Biochemist: The target is a DUF3022 domain-containing protein from Paraburkholderia: MSDIDLGQRVEEIEHALSNLFDSPKNPAVSSYDEESAFYIQVSWVVESHRDTTLDSRCVVTIRFTPAQIQRYAQTDTAKRLVIRERLCDKVREQVSAQQSAPSTSDDCATEFTVDDALLDVTDPPY

The starting minibinder is: MKELEKLIKLVEKILKELNVKPIAIKARYRVRKVNGEAILYALIVIEVEKEKDAKKIMKKFKKIRKKYKLRGKLHLMYYVKDGIYIVDVKLRVN

Computed backbone of the complex, before any changes:
């Protein structure tokens, strides 16, 4: 793929992550680049209040290097699907760990850095 | 006190520029203790009906955060509850 639309490839990841939870959590997903890293953020409400400023909320932030995003974007369609499934599995693990841990007051926030091994998808035999 | 009022005015200006009509704008100072140190945040909550409007607000504030190098001070997220999109604009003021 010689003309890669990086925005379109990021949207693939965001879409997969937006479907992580069964209702009613309905996570929000956004992305941004800052300080020479690329981030995808998945966020949701944990405890809802009538006054929204008092809500308890959680966020998982996924950190990519620029090279990792480029590598994903240049990877073929079948392998990109596997990578997205792995990313979703990693986020589910983080969410499960957060839900099991004692809540500290306002924020439930974690960040994990994408391991190059997550991007290593071997060709299927045959 | 003045920081929250200034942030509200900025939010209102941005919503007007984006032609976004919020359901509500709510504001509060929040305190978080980290290692015995109190951190004070000005929090603005913007409630909108459409996800695309929440994303417009997020995108605009992410540009502001990047331009003024406010990572670590300006925290942004959005989430959904009861069919409404909630955008958090949270600024460390101390």
């Amino acid at each position: 793929m010689s003309d890669i639309d990086l925005g379109q490839r990021v949207e693939e990841i965001e879409h997969a992550l937006s479907n992580l939870f069964d209702s009613p959590k309905n996570p929000a997903v956004s992305s941004y680049d800052e300080e020479s890293a690329f981030y995808i953020q998945v966020s949701w409400v944990v405890e809802s209040h009538r006054d929204t400023t008092l809500d308890s909320r959680c966020v998982v932030t996924i950190r990519f290097t620029p090279a990792q995003i480029q590598r994903y974007a240049q990877t073929d369609t079948a392998k990109r699907l596997v990578i997205r499934e792995r990313l979703c599995d990693k986020v589910r693990e983080q969410v499960s760990a957060q839900q099991s841990a004692p809540s500290t007051s306002d924020d439930c926030a974690t960040e994990f850095t994408v391991d190059d091994a997550l991007l290593d998808v071997t060709d299927p035999p045959y | 006190m003045k920081e929250l009022e200034k942030l509200i005015k900025l939010v209102e200006k941005i919503l007007k520029e984006l032609n976004v009509k919020p359901i509500a704008i709510k504001a509060r100072y929040r305190v978080r203790k980290v290692n015995g140190e109190a951190i004070l945040y000005a929090l603005i909550v913007i409630e909108v009906e459409k996800e695309k409007d929440a994303k417009k607000i997020m995108k605009k504030f992410k540009k502001i955060r990047k331009k003024y190098k406010l990572r670590g001070k300006l925290h942004l997220m959005y989430y959904v509850k009861d069919g409404i999109y909630i955008v958090d604009v949270k600024l460390r003021v101390n």

Structural biologist: All the structures, and all verdicts on whether binding rises, falls or holds, are computed rather than measured.

Biochemist: How would you characterise the impact of Arg30Asn/Glu47Arg on the bound state?

Structural biologist: Binder Arg30, on strand 1, bonds to the target's Thr53 backbone and Asp106; binder Glu47, on strand 2, hydrogen-bonds to target Thr52. The bound state is predicted to be destabilised, so the start remains the running best. No reliable pose emerges, but short, neutral asparagine probably cannot span arginine's partners.

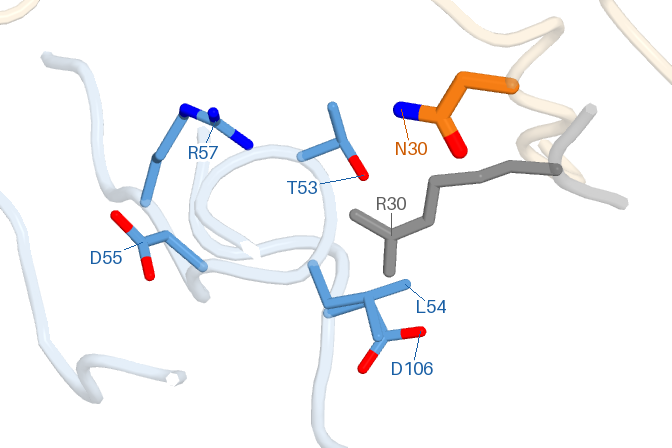
Binder Arg30Asn, old side chain gray and new orange, with target Thr53, Arg57 and Asp106 in blue. The close-ups each come from a single predicted structure, whose polar contacts are dashed; only those that persist from model to model count as bonds in the text.

Biochemist: I need a binder at least as good as the running best. Does Lys26Ser/Arg30Pro/Ile86Arg clear that bar?

Structural biologist: Besides Arg30, this replaces binder Lys26 and Ile86, which both graze target Thr52. It is predicted to fall far short. Its placement is uncertain, but proline removes the salt bridge and may distort strand 1.

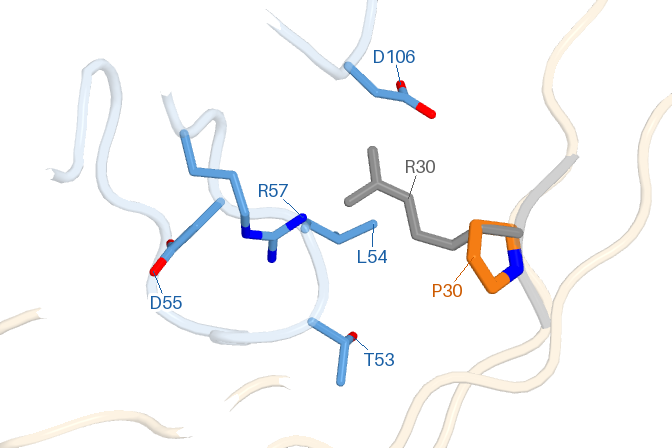
Arg30Pro, overlaid on the earlier pose, with target Thr53 and Asp106.

Biochemist: Could Arg30Trp/Arg65Ile/Lys81Ile weaken the interaction?

Structural biologist: Binder Arg30, Arg65 on helix 2 and Lys81 on strand 3 pair with target Asp106, Glu34 and Asp55, respectively. Yes, predicted binding is much weaker, with no dependable pose. Hydrophobic replacements presumably leave those acids without partners.

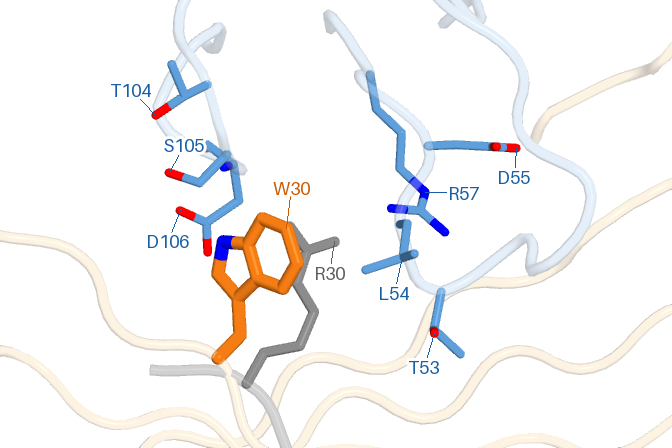
Arg30Trp with target Thr53, Arg57 and Asp106.

Biochemist: How does Lys26Met/Arg32Tyr/Lys66Leu stack up against the running best?

Structural biologist: Binder Lys26 brushes target residues 50 to 53, while Arg32 and Lys66 form salt bridges to target Asp107 and Asp33. The variant is modelled as roughly level and is not kept. The tyrosine rests against target Asp106 and the leucine against Glu34, so the lost bridges may be dispensable or offset by packing.

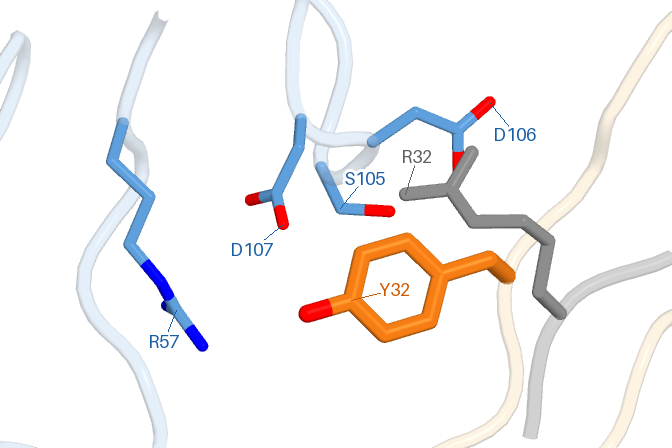
Arg32Tyr with target Asp106 and Asp107.

Biochemist: What does Arg30Tyr/Val45Thr/Met77Gln/Tyr79Lys do to the bound state?

Structural biologist: Along with Arg30, the binder loses Val45, against target Thr52 and Thr53; Met77, against target Ser43 and Arg57; and Tyr79, against target Trp44, Val45, Asp55 and Arg57. The complex is predicted to be greatly destabilised. The geometry is unresolved, though more polar side chains plausibly spoil this packing.

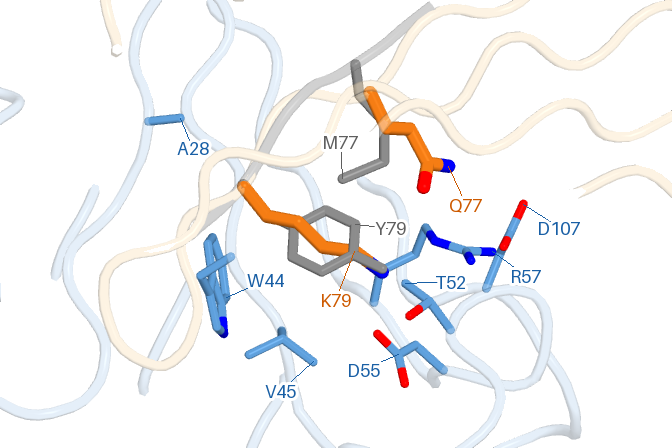
Tyr79Lys and Met77Gln, overlaid on the earlier pose, with target Trp44, Val45 and Arg57.

Biochemist: Is Ala27Lys/Arg28Tyr/Glu47Ala/Tyr78Arg at least as good as the running best?

Structural biologist: Binder Ala27 skims target Thr53, and Arg28 bonds to target Asp51 and Thr53. Binder Glu47 bonds to target Thr52, and Tyr78 lies against target Ala28. No, the prediction is far worse, with no settled pose. Losing polar anchors on the target's 51 to 53 stretch may contribute.

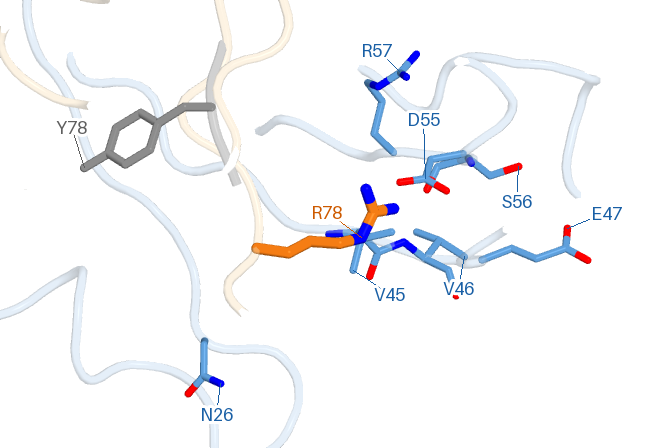
Tyr78Arg, overlaid on the earlier pose, with target Asn26, Val45 and Arg57.

Biochemist: Might Lys62Glu/Arg65Ile/Tyr78Phe/Tyr79Gln weaken binding?

Structural biologist: On the binder's helix 2, Lys62 touches target Ser30 and Tyr32, and Arg65 pairs with target Glu34. The strand 3 tyrosines cover target residues including Ala28 and Trp44. Yes, a large loss is expected. The docking is unclear, but a less positive helix probably suits the target's Asp33 and Glu34 poorly, and glutamine gives up aromatic packing.

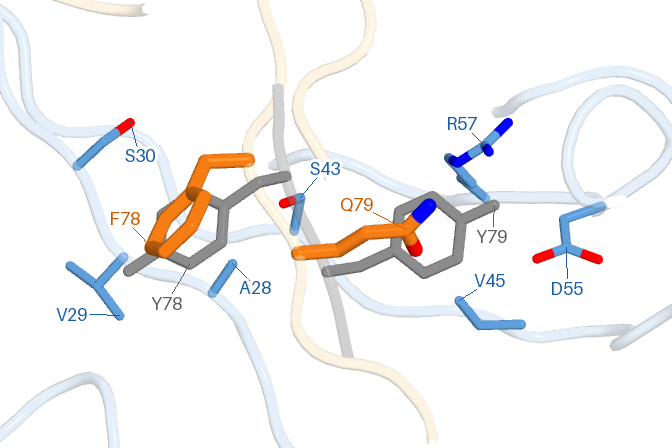
Tyr79Gln and Tyr78Phe with target Ala28, Val45 and Asp55.

Biochemist: Where does Lys66Leu/Met77Val/Val80Ala/Ile86Lys stand against the running best?

Structural biologist: In order, the old residues meet target Asp33, Ser43 and Arg57, Asn26, and, faintly, Thr52. It is predicted to be far behind, without a trustworthy pose. Lys66Leu appeared in a level variant, so suspicion falls on the others, perhaps the shortened strand 3 side chains.

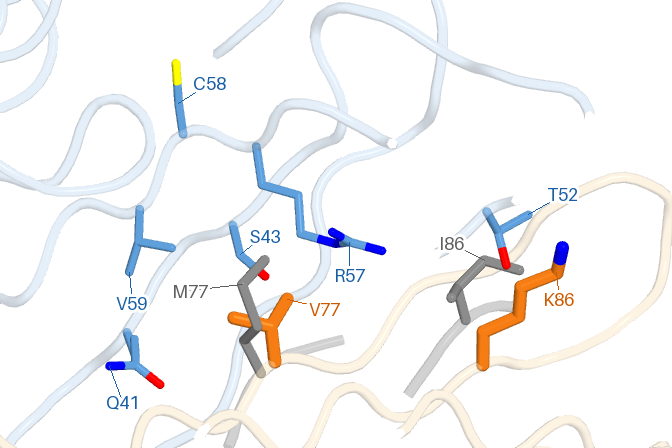
Met77Val and Ile86Lys with target Ser43, Thr52 and Arg57.

Biochemist: How does Leu43Ile/Arg71Met/Tyr78Asn affect the bound state?

Structural biologist: Binder Leu43 touches target Thr53, and Tyr78 target Ala28. Arg71, in a binder loop, pairs with target Glu34, Glu35 and Glu111 and hydrogen-bonds to Tyr39. Strong destabilisation is predicted. New contacts cannot be assigned, but methionine has no charge to offer that acidic cluster, a likely cost.

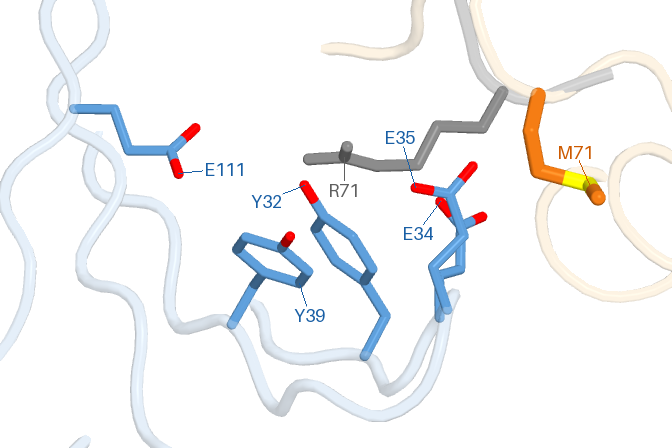
Arg71Met, overlaid on the earlier pose, with target Glu34, Glu35 and Glu111.

Biochemist: Does Arg65Leu/Arg71Glu at least match the running best?

Structural biologist: Both binder arginines engage that glutamate cluster, sharing target Glu34. No, it is expected to fall well short, and no clear pose forms. Removing both positive charges and adding a negative one probably turns attraction into repulsion.

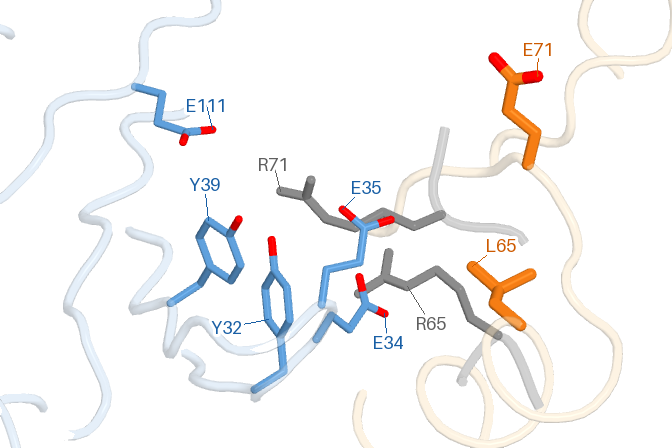
Arg71Glu and Arg65Leu, overlaid on the earlier pose, with target Glu34, Glu35 and Glu111.

Biochemist: Could Arg32Leu/Met77Glu/Tyr79His loosen the interaction?

Structural biologist: Binder Arg32 pairs with target Asp107, while Met77 and Tyr79 both lean on target Arg57. Yes, predicted binding weakens. The arrangement is uncertain; a charge at 77 and a smaller ring at 79 may disrupt the binder's strand 3 packing.

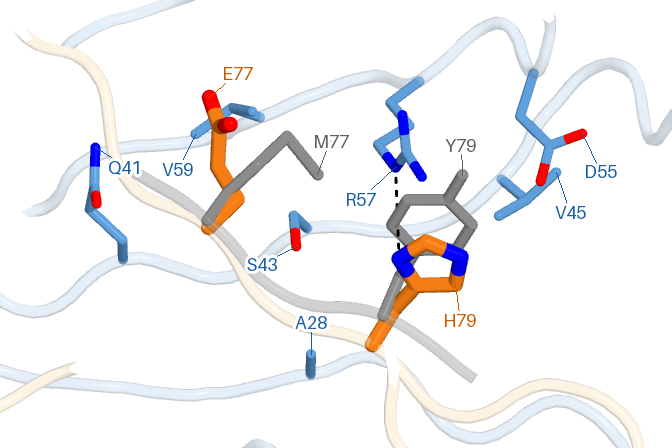
Tyr79His and Met77Glu with target Ser43, Asp55 and Arg57.

Biochemist: How does Met1Pro/Ala38Lys/His75Leu compare with the running best?

Structural biologist: These sit at the binder's N-terminus, on strand 2 and on strand 3, and none touches the target consistently. The variant is predicted to be ahead and becomes the running best. The new residues make no lasting contact either, and binder Lys62 loses its hydrogen bond to target Ser30, so contacts do not explain the gain.

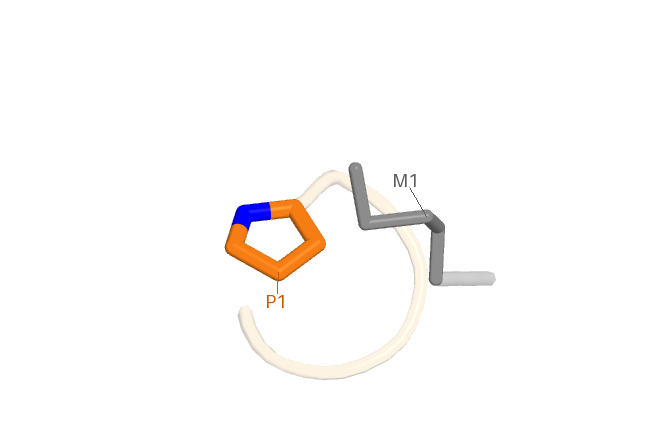
Met1Pro, with the old binder overlaid on the new pose and no target residue close enough to draw.

Biochemist: What is the impact of Arg32Ser/Arg65Tyr/Tyr78Ser on the bound state?

Structural biologist: The arginines pair with target Asp107 and Glu34, and Tyr78 covers target Ala28. The modelled complex is greatly destabilised. Binder Ser32 still touches Asp107 and Tyr65 hydrogen-bonds to Glu34, but Ser78 scarcely reaches Ala28, and binder Arg71 loses target Glu35. Fewer salt bridges and thinner packing probably add up.

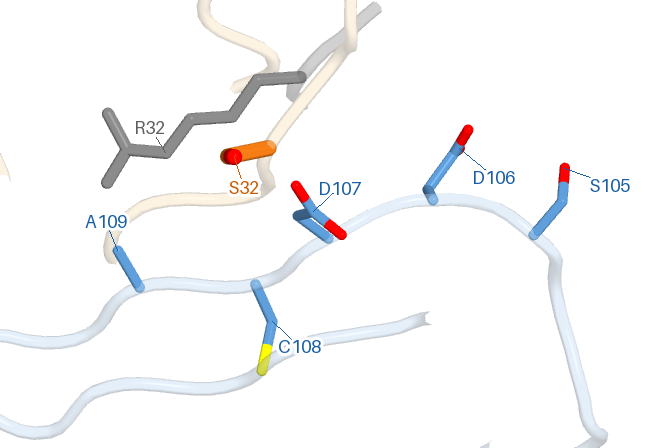
Arg32Ser with target Asp106, Asp107 and Cys108.

Biochemist: Does Arg32Asn/Arg65Lys meet the standard of the running best?

Structural biologist: The same arginines go, the partners of target Asp107 and Glu34. No, computed binding falls far below it, with no convincing pose. Lysine keeps the charge, so either arginine's shape matters at binder position 65, asparagine suits 32 poorly, or both.

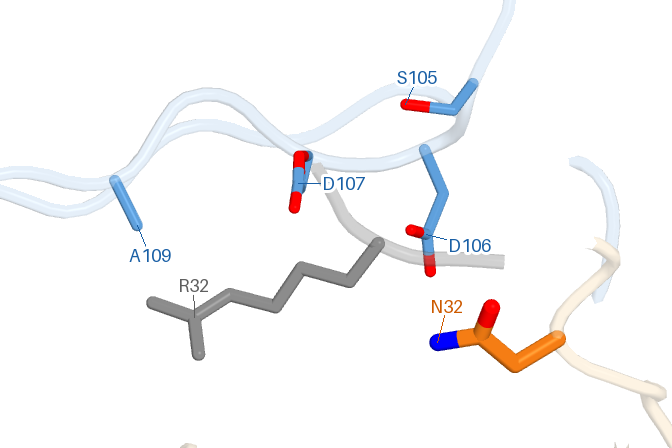
Arg32Asn, overlaid on the earlier pose, with target Asp106, Asp107 and Ala109.

Biochemist: Could Tyr79His/Asp88Gln weaken the interaction?

Structural biologist: Binder Tyr79 lies across target Trp44 and Val45 and bonds to Asp55; binder Asp88, on strand 4, pairs with target Arg57. Yes, weakening is predicted. The pose shifts: the histidine meets target Ala28 and Arg57, the glutamine bonds to target backbone at Thr53 and Asp55, and binder Arg28 releases target Asp51 and Thr53. The original pair may hold the binder in register.

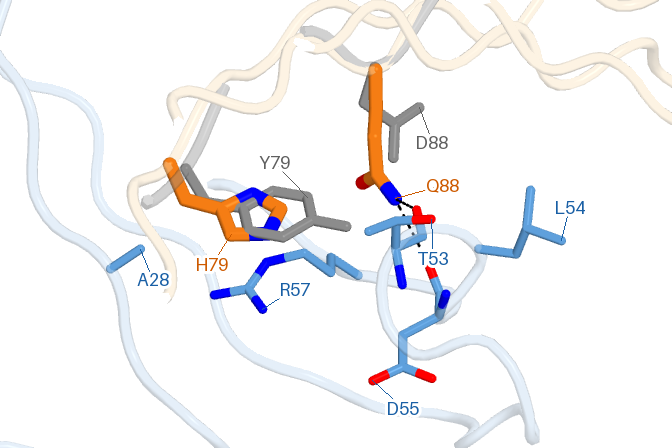
Tyr79His and Asp88Gln, with the old binder overlaid on the new pose, beside target Ala28, Asp55 and Arg57.

Biochemist: How does Arg32Leu/Lys90Phe stack up?

Structural biologist: Binder Arg32 pairs with target Asp107, while Lys90, on strand 4, sits near the target's similarly charged Arg57. The prediction puts it ahead, making it the running best. The leucine lies along target Asp107, Cys108 and Ala109, the phenylalanine against Arg57 and Asp107, and binder Arg30 takes over the Asp107 bridge. Added packing and relieved repulsion are plausible reasons, though neither substitution is tested alone.

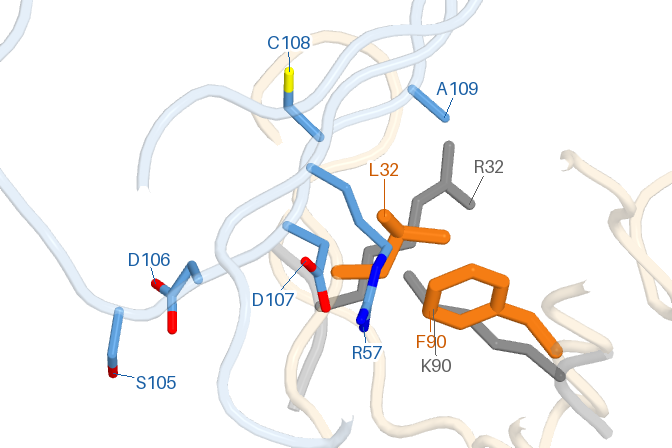
Arg32Leu and Lys90Phe with target Arg57, Asp107, Cys108 and Ala109.

Biochemist: How would you characterise the bound state with Arg28Pro/Tyr79Ser/Lys81Gln?

Structural biologist: Binder Arg28 holds target Asp51 and Thr53, Tyr79 bonds to target Asp55 and Arg57, and Lys81 to target Ser48, His49 and Asp55. It is predicted to be severely destabilised, with no firm placement. Much of that polar network probably disappears, and proline may disturb strand 1.

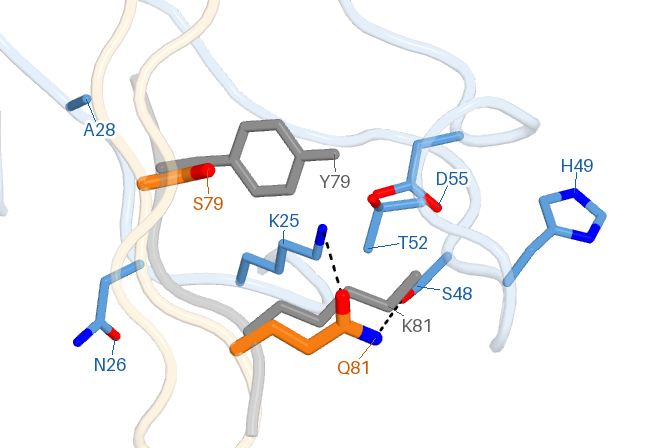
Lys81Gln and Tyr79Ser with target Ser48, His49 and Asp55.

Biochemist: Does Val31Ile/Lys33Glu/Lys66Arg/Tyr78His clear the bar set by the running best?

Structural biologist: Binder Val31 and Lys33 pair backbone to backbone with the target strand around Asp107; Lys66 touches target Glu34, and Tyr78 target Ala28. Yes, it is predicted to surpass the running best, and replaces it. The isoleucine extends the backbone pairing to target Asp106, the glutamate hydrogen-bonds to Ser105, the arginine forms a salt bridge with Asp33, and the histidine retains Ala28. Better strand pairing and the added bridge may share the credit.

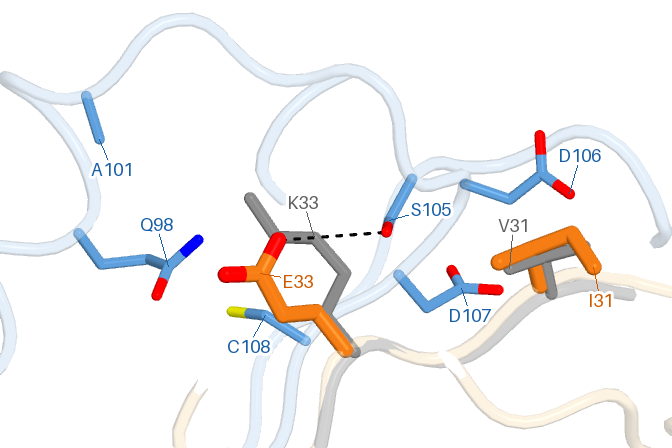
Lys33Glu and Val31Ile with target Ser105, Asp106 and Asp107.

Biochemist: Which design is best overall?

Structural biologist: That one, carrying Met1Pro/Val31Ile/Arg32Leu/Lys33Glu/Ala38Lys/Lys66Arg/His75Leu/Tyr78His/Lys90Phe. Its interface is confidently modelled, and it is predicted to bind far better than the start. Its sequence is: PKELEKLIKLVEKILKELNVKPIAIKARYRILEVNGEKILYALIVIEVEKEKDAKKIMKKFKKIRRKYKLRGKLLLMHYVKDGIYIVDVFLRVN

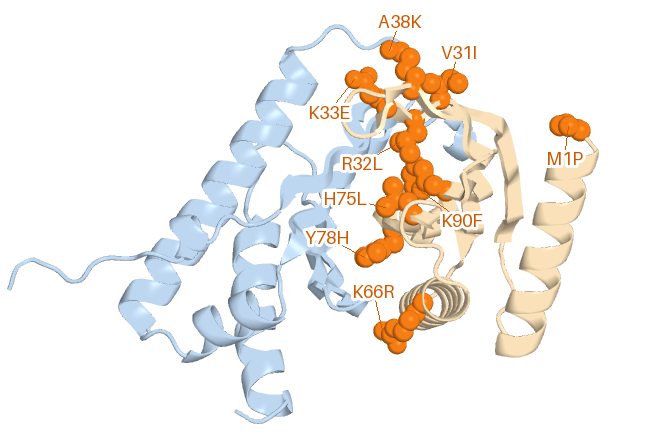
The final complex, target pale blue and binder pale orange, with side chains that differ from the start as orange spheres.

Biochemist: So what does this target want from a binder?

Structural biologist: The predictions favour long, positive side chains facing its acidic patches: binder Arg28 at target Asp51, Arg30 at Asp106 and Asp107, Lys81 at Asp55, and arginines 65, 66 and 71 around Asp33, Glu34 and Glu111. Around target Arg57, they favour packing from binder Met77 and Phe90, a hydrogen-bonding ring at Tyr79, and an opposite charge at Asp88. Along the target's 106 to 109 stretch, they favour backbone pairing from binder positions 31 and 33, with leucine between them when Phe90 is present.

They disfavour variants that strip or reverse the charge facing the glutamate cluster, put proline in strand 1, or replace binder Arg30, Met77 or Tyr79. Since the substitutions always come in groups, each single-position preference remains an inference.